# Fitting a minibinder to a DUF1993 protein

Our target is a DUF1993 domain-containing protein from Pseudomonadota: MTISYYAASVPVFKQALNALKDILKKAEAHATAKSIDADVFLKARLFPDMLNLTRQVQIAADFAKGVPARLANVEVPPYEDNEASFADLQARLDKTIAFIDGLKPEQFEGAAGREIVLRPGTPKEKRFTGEAYLLHYGVQHFFFHVTTAYDIFRHNGVEIGKGDYIGTY

Our starting design is a three-helix minibinder of 66 residues: QVTRADLLEAVRQAAKAYVESGGDPDLYRAFRRAVKRYYAYDGEEPFKGDDAELREWLAFFQRQAQ

Co-folded model of the target and the binder:
Amino acid sequence: MTISYYAASVPVFKQALNALKDILKKAEAHATAKSIDADVFLKARLFPDMLNLTRQVQIAADFAKGVPARLANVEVPPYEDNEASFADLQARLDKTIAFIDGLKPEQFEGAAGREIVLRPGTPKEKRFTGEAYLLHYGVQHFFFHVTTAYDIFRHNGVEIGKGDYIGTY
Amino acid sequence: QVTRADLLEAVRQAAKAYVESGGDPDLYRAFRRAVKRYYAYDGEEPFKGDDAELREWLAFFQRQAQ
């Protein structure tokens, strides 16, 4: 018995997105309790050439929607990158979770060998099998951004630990 | 509904307008915005926004014209 591409993607990303929502809630509470302007955290970065907190969450959500959608052979819904508050980031995570919750396991049949072409006909075109796309590209990018978001908050004094990163399973 | 093909064509037209203008700064900014919008469509690797990435796009279109 092998793990399906549904089981290896949707519930995995959903767990991480729910954990990130809880982290955002703790970060917002921390900012309120310390009278810190929310925008300070939303624009915080680990280092000057790294993307800020808002961008990390946006990109994490983008991979969480895009990877399952392509494995399931459905159109990736486009999102605008216009979040400016903790509430906006929560809403983005909520709609991402709702989207991947709408995908059905049978849509992932044949995903391993499916040709996935990113940004075709452009200088950024990439080609993958579904297997390579999930295992060597998609999860790597997703967890990089989730971890970076965690680290930005932790580095700035939000009281979170590995248990918050893992979440509930 | 705006499609990936629509957004790519907008990039192509913005790049063409910029090149034909001989480097008009307003057209360069419009070209940058068109590329940014294309990147946002599928939520993949983010657009860095630097001039090196925009030059890569311009070079790509020039090669297609050859």

Let's look at the site. On one side, a target loop runs from Arg119 through Pro120, Gly121, Thr122 and Pro123 to Lys124, a stretch of small, uncharged residues with a positive charge at each end. On the other, the target's helices present Ile59, Asp62, Phe63 and Arg70, while neighboring loops supply Leu51 and Pro78.

All three binder helices reach the Arg119 loop, and the binder's own loop, between its second and third helices, extends toward target Leu51 and Ile59. Each candidate is made from, and compared with, the best design so far, which we'll call the working design. Nothing here has been measured in a laboratory: the structures and the effects on binding are all computed.

## The helices and their connecting loop

We begin with leucine 8 to methionine in the binder's first helix and phenylalanine 60 to leucine in its third. In terms of predicted binding, the pair is a step backward. Leu8 starts out against target Thr122, and Phe60 lies across target Gly121, Thr122 and Pro123. The candidate cannot be placed reliably, so we have no new contacts to inspect. A flat ring may cover that loop better than leucine does, but either mutation could be responsible.

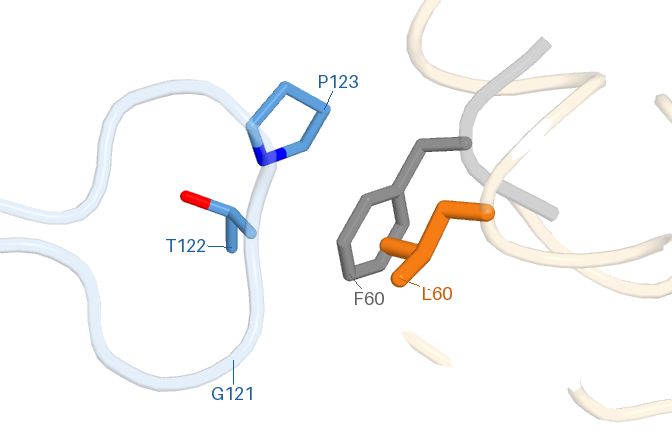
Binder phenylalanine 60 to leucine, with the old side chain in gray, the new one in orange, and target Gly121, Thr122 and Pro123 in blue. Throughout, dashed lines are the polar contacts of just the one model drawn; the description keeps to bonds found in a majority of the models.

Next we examine glutamate 44 to threonine in the binder's loop, with tryptophan 57 to valine in the third helix. Predicted binding is greatly diminished. Glu44 normally rests on target Leu118, Arg119 and Tyr137, hydrogen bonding to the tyrosine, while Trp57 covers target Thr122 and Pro123. No dependable complex emerges, perhaps because both replacements are too short to reach those partners.

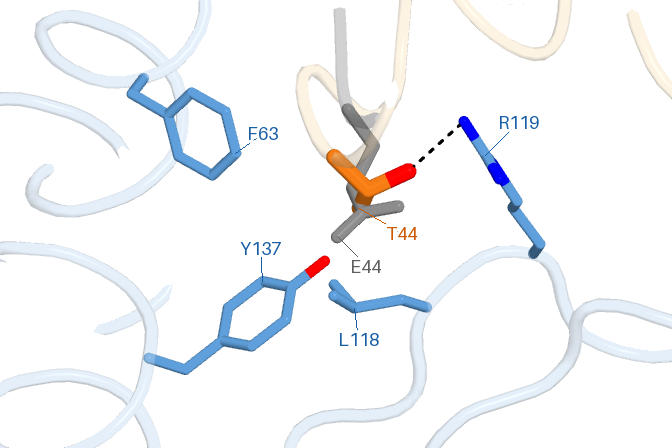
Binder glutamate 44 to threonine, with target Phe63, Leu118, Arg119 and Tyr137.

Aspartate 26 to alanine and arginine 29 to glutamate, both in the second helix, are predicted to be about neutral for binding. Neither position keeps a lasting contact with the target, before or after, which probably explains why their charges can change so freely. Elsewhere, binder Glu45 picks up a contact with target Tyr137, to no evident benefit. We keep the starting design.

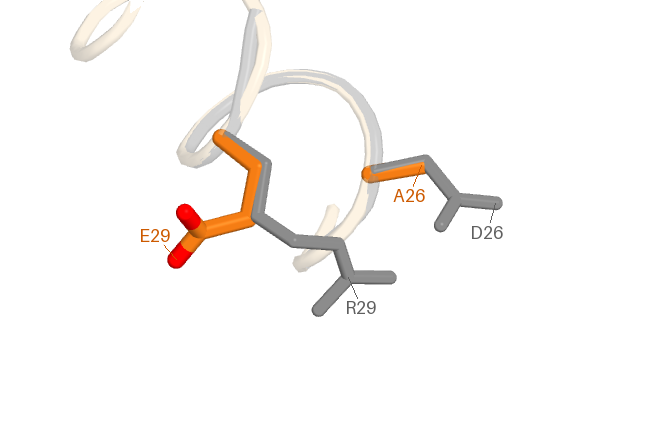
Binder aspartate 26 to alanine and arginine 29 to glutamate, with the old binder laid onto the new pose and no target residue near enough to draw.

Now take tyrosine 39 to phenylalanine in the second helix, with glutamate 44 to arginine. For modelled binding, this is a long step back. Tyr39 lies against target Arg119 and Lys124 and hydrogen bonds to Arg119 through its backbone, all of which phenylalanine could in principle do. The charge reversal looks more suspect, since it puts a positive side chain where Glu44 meets target Arg119. That remains an inference, as the candidate's position is uncertain.

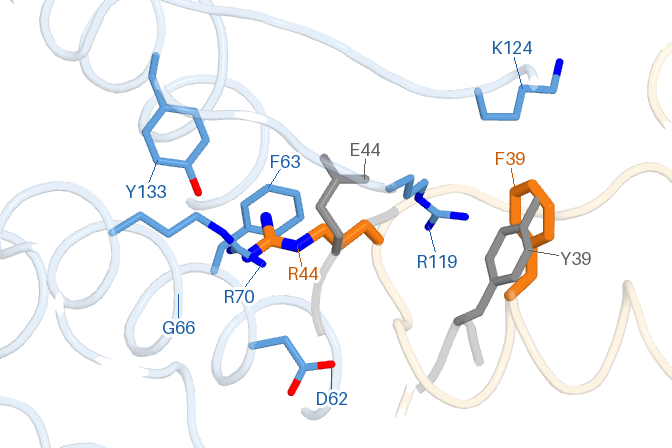
Binder glutamate 44 to arginine and tyrosine 39 to phenylalanine, with target residues including Asp62, Arg70, Arg119 and Lys124.

Here we examine tyrosine 41 to phenylalanine and aspartate 42 to glutamate, at the end of the second helix. Computed binding is enhanced, and both mutations enter the working design. Locally, the contacts don't explain it. Tyr41 hydrogen bonds to target Glu75 and rests on Pro78, whereas Phe41 only grazes the proline. Asp42 forms salt bridges with target Arg70 and Arg119, whereas Glu42 merely leans on Arg119.

But look next door. The backbone hydrogen bond to target Arg119 passes from binder Tyr39 to Gly43. Binder Glu44 gives up target Leu118 and its bond to Tyr137, and settles against target Asp62, hydrogen bonding through its own backbone. The gain may come from this reseating of the binder's loop.

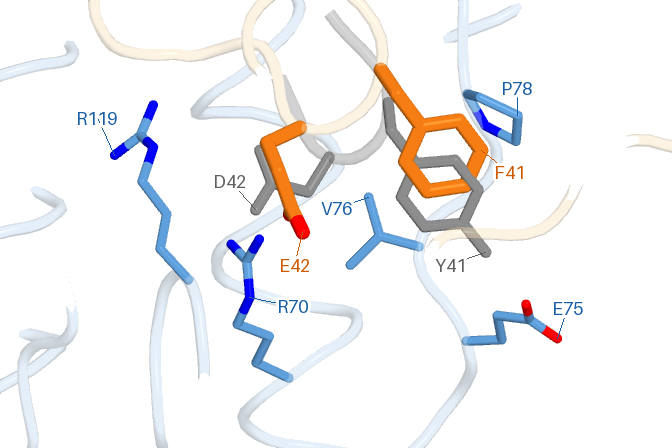
Binder aspartate 42 to glutamate and tyrosine 41 to phenylalanine, with target Arg70, Glu75, Val76, Pro78 and Arg119.

## Around target Arg119 and Lys124

Leucine 8 to threonine, with glycine 43 to asparagine in the loop, is expected to be highly detrimental to binding. We can no longer say where the binder sits. Threonine offers target Thr122 less nonpolar surface than Leu8 does. And Gly43, whose backbone bonds to target Arg119, may need a conformation or a close approach that a side chain would hinder.

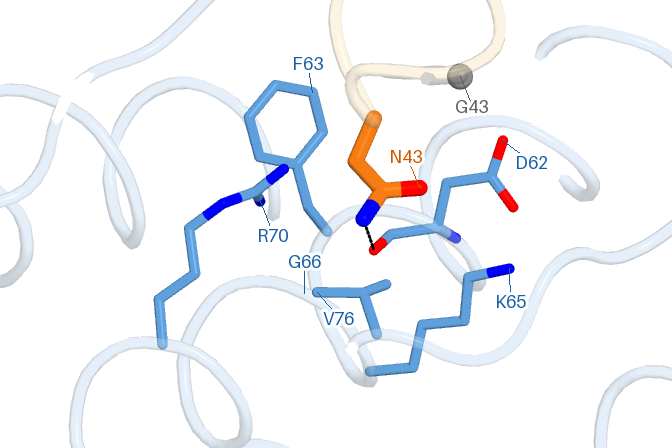
Binder glycine 43 to asparagine, with target residues including Asp62, Phe63, Gly66 and Arg70.

In predicted binding, glutamate 44 to methionine with phenylalanine 60 to leucine falls far behind the working design. By now Glu44 sits against target Asp62 and Phe63 and forms a salt bridge with Arg70. Methionine has similar reach but no charge for that bridge, and leucine again removes the ring over target Gly121 to Pro123. Either loss could explain why no convincing arrangement appears.

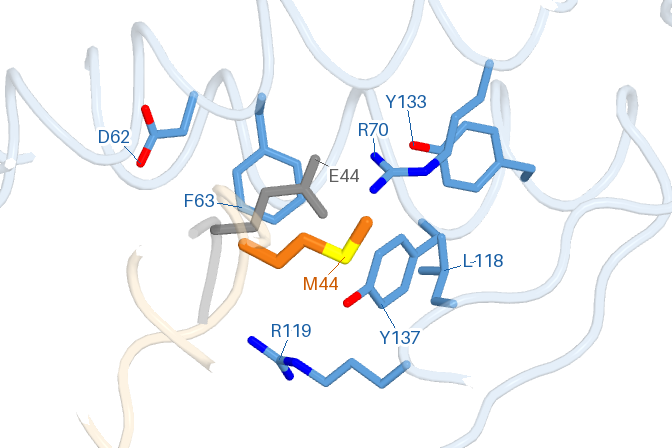
Binder glutamate 44 to methionine, with target residues including Asp62, Phe63, Arg70 and Arg119.

Consider phenylalanine 41 to valine, with glutamate 56 to aspartate in the third helix. Modelled binding is sharply diminished. Phe41 only brushes target Pro78, while Glu56 lies on target Pro123 and pairs its charge with Lys124. Aspartate keeps the charge but is one carbon shorter, so reach may matter. Without a trustworthy structure, though, we cannot rule out the valine.

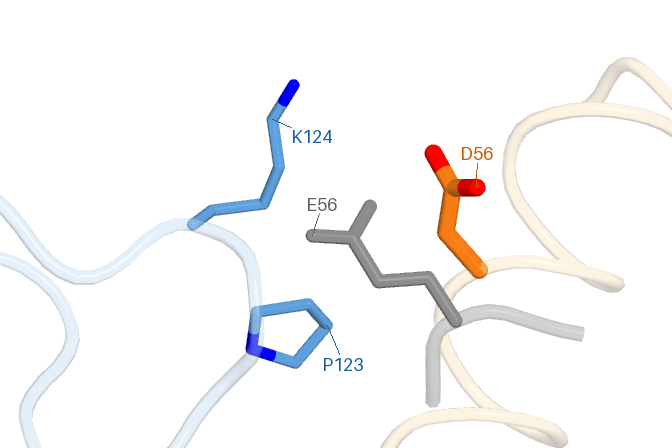
Binder glutamate 56 to aspartate, with target Pro123 and Lys124.

Arginine 4 to lysine in the first helix, with phenylalanine 60 to methionine, is predicted to be very harmful to binding. Arg4 rests on target Pro120, and Phe60 covers the target residues that follow. The mutations preserve positive charge and hydrophobicity respectively, yet the binder's placement becomes unreliable. Each trades a flat group for a flexible chain, so shape may count here.

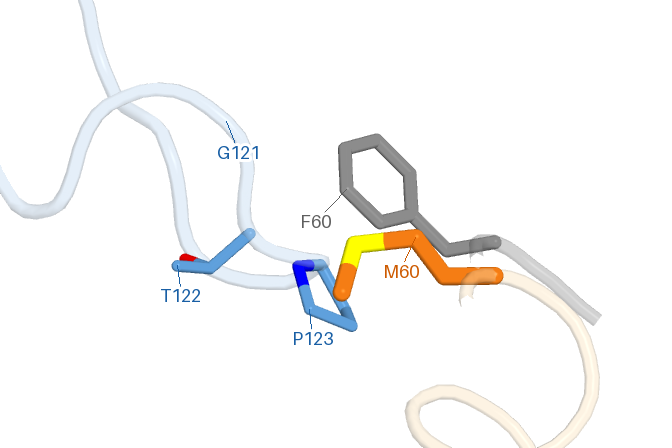
Binder phenylalanine 60 to methionine, with target Gly121, Thr122 and Pro123.

Now leucine 8 to tyrosine comes with two loop mutations, glutamate 45 to tyrosine and proline 46 to phenylalanine. For computed binding, this is a major setback. In the working design, Leu8 touches target Thr122, Glu45 forms a salt bridge with target Arg119 and a hydrogen bond with Tyr137, and Pro46 meets target Leu51. The new contacts are unresolved. The added rings may crowd the interface, and losing proline may loosen the binder's loop.

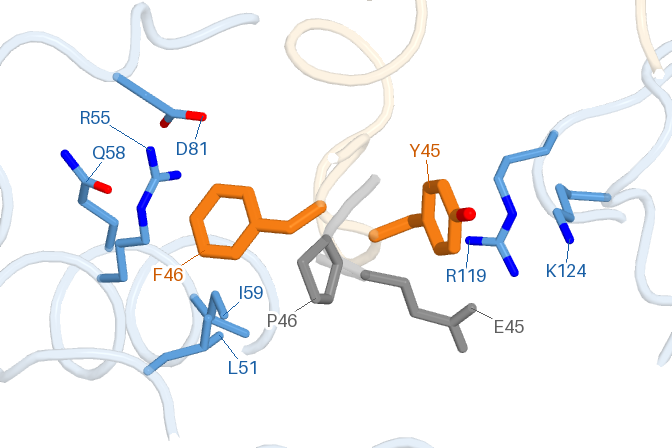
Binder glutamate 45 to tyrosine and proline 46 to phenylalanine, with target residues including Leu51, Ile59, Arg119 and Lys124.

## Along target Pro120 to Pro123

Let's examine tyrosine 38 to phenylalanine in the second helix, together with glutamate 45 to lysine and phenylalanine 60 to tyrosine. Predicted binding is enhanced, and we carry all three forward. Tyr60 keeps the ring over target Gly121, Thr122 and Pro123 and adds a hydrogen bond to the backbone of Gly121. Phe38 touches target Thr122 just as Tyr38 does. Lys45 gives up the salt bridge and hydrogen bond of Glu45 and lies along target Arg119 and Lys124, close to the latter's like charge.

Elsewhere, binder Arg4 gains a hydrogen bond to the backbone of target Pro120, and binder Leu8 leaves target Thr122. The new hydroxyl at position 60 is an appealing explanation, since glycine leaves its backbone accessible, but this candidate doesn't isolate it.

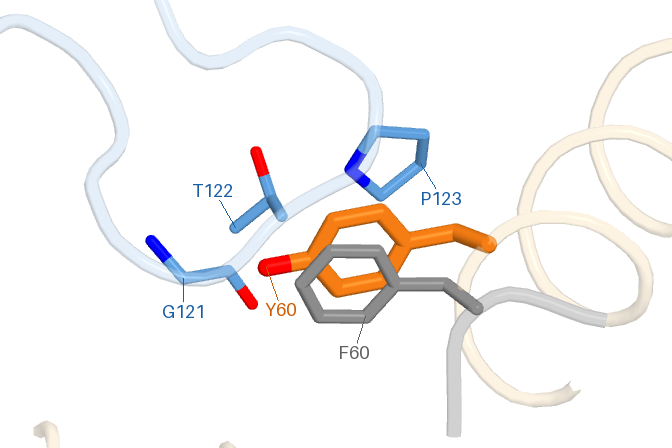
Binder phenylalanine 60 to tyrosine, with target Gly121, Thr122 and Pro123.

Glutamate 56 to glutamine with tryptophan 57 to asparagine is expected to be severely detrimental to binding. Glutamine cannot reproduce the salt bridge from Glu56 to target Lys124, and asparagine is a small, polar substitute for the broad ring over target Thr122 and Pro123. No clear binding mode remains, plausibly because the third helix loses both charge and surface.

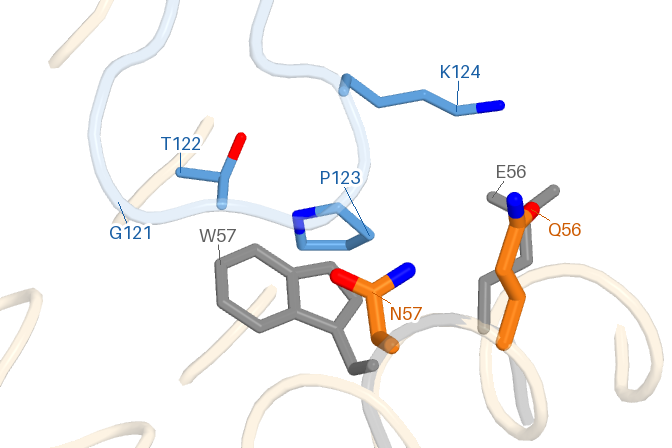
Binder glutamate 56 to glutamine and tryptophan 57 to asparagine, laid onto the earlier design's pose beside target Gly121 through Lys124.

In terms of modelled binding, leucine 8 to histidine, glutamate 44 to glutamine and tyrosine 60 to aspartate are a large step backward. Leu8, now against target Gly121, becomes polar. Glu44 loses the charge that pairs with target Arg70, and Tyr60 loses the ring that covers the target loop. The candidate's placement is doubtful, and any of these changes could contribute.

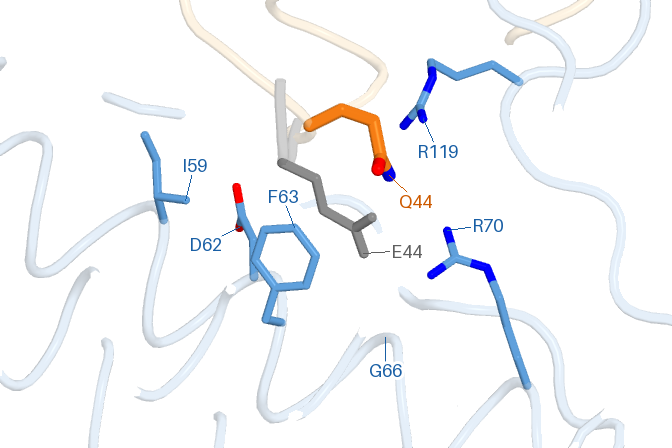
Binder glutamate 44 to glutamine, laid onto the earlier design's pose, with target residues including Asp62, Phe63, Arg70 and Arg119.

We turn to arginine 4 to glutamate, phenylalanine 38 to tyrosine and tyrosine 60 to phenylalanine. Computed binding is greatly diminished, and no credible complex is found. Arg4 and Tyr60 hydrogen bond to the target backbone at Pro120 and Gly121, and neither replacement side chain can donate such a bond. Tyr38, beside target Thr122, and Phe60 both appear in earlier working designs, so suspicion falls on the charge reversal, though it isn't tested alone.

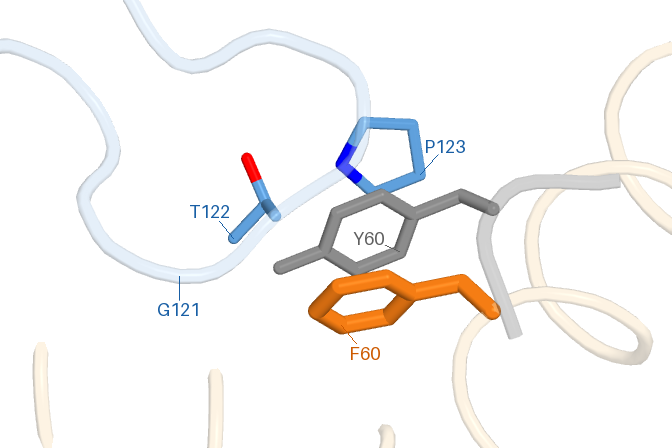
Binder tyrosine 60 to phenylalanine, with target Gly121, Thr122 and Pro123.

Leucine 8 to isoleucine with phenylalanine 38 to tyrosine is predicted to be beneficial for binding, and this becomes the working design. Where Leu8 touches target Gly121, Ile8 meets Thr122, and position 38 stays against that same threonine. Binder Tyr39 and Glu53 both gain contact with target Lys124, although binder Arg4 loses its hydrogen bond to target Pro120. Isoleucine keeps leucine's size and nonpolar character but branches closer to the backbone, which may seat the helices more snugly. The restored tyrosine could also contribute.

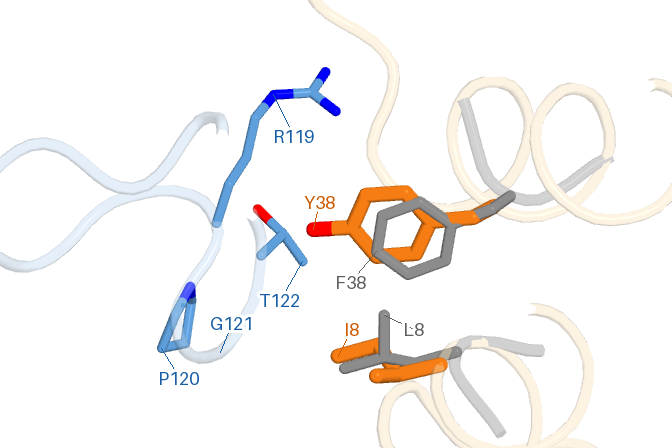
Binder leucine 8 to isoleucine and phenylalanine 38 to tyrosine, with target Arg119 through Thr122.

For predicted binding, phenylalanine 41 to tyrosine with tyrosine 60 to phenylalanine is a step back from the working design. Either ring at position 41 rests on target Pro78, and either ring at position 60 covers target Gly121 to Pro123. What disappears is the hydrogen bonding from Tyr60 to the backbone of target Gly121 and Thr122. That suggests the hydroxyl matters, although position 41 changes too, and binder Lys45 comes near the like charge of target Lys124. We keep neither mutation.

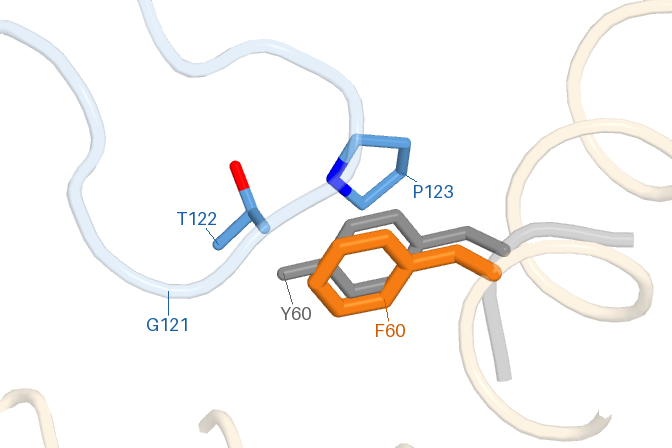
Binder tyrosine 60 to phenylalanine, beside target Gly121, Thr122 and Pro123.

## The interface as a whole

The best design overall carries Ile8, Phe41, Glu42, Lys45 and Tyr60, with position 38 back at its original tyrosine. It is predicted to bind far better than the start, and its interface is modelled with confidence.

Here is its sequence: QVTRADLIEAVRQAAKAYVESGGDPDLYRAFRRAVKRYYAFEGEKPFKGDDAELREWLAYFQRQAQ

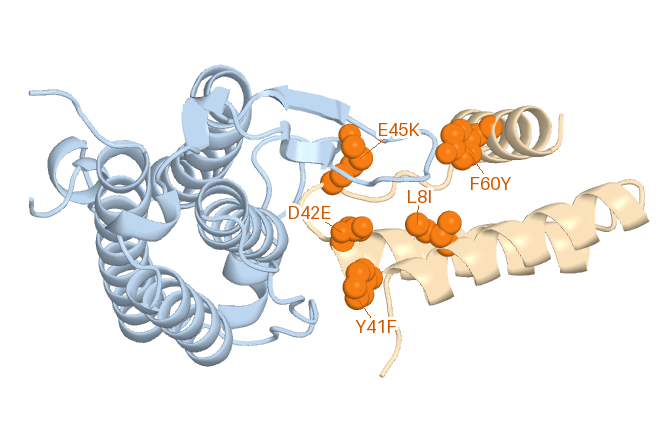
The whole final complex, with the target in pale blue, the binder in pale orange, and side chains that differ from the start as orange spheres.

So what does this target want? Our mutations always arrive in groups, so the lessons for single positions are inferences. Over the target's Gly121 to Pro123, the predictions favor aromatic cover from the binder: tryptophan at 57, a ring at 38, and tyrosine at 60, whose hydroxyl reaches the target backbone. Beside these, they favor a branched, nonpolar side chain such as isoleucine at 8, arginine at 4 against target Pro120, and glutamate at 56 to pair with target Lys124, which binder Tyr39 and Glu53 also touch.

In and beside the binder's loop, they favor glycine at 43 for its backbone bond to target Arg119, glutamate at 44 for target Arg70, proline at 46 against target Leu51 and Ile59, and phenylalanine at 41 by target Pro78. Binder position 45 accommodates either charge, and positions 26 and 29 appear to matter little.

The predictions disfavor candidates that strip the ring from binder position 57 or 60, remove the negative charge at 44, shorten or neutralize Glu56, replace Arg4, put a polar or aromatic side chain at 8, or add bulk at Gly43 or Pro46.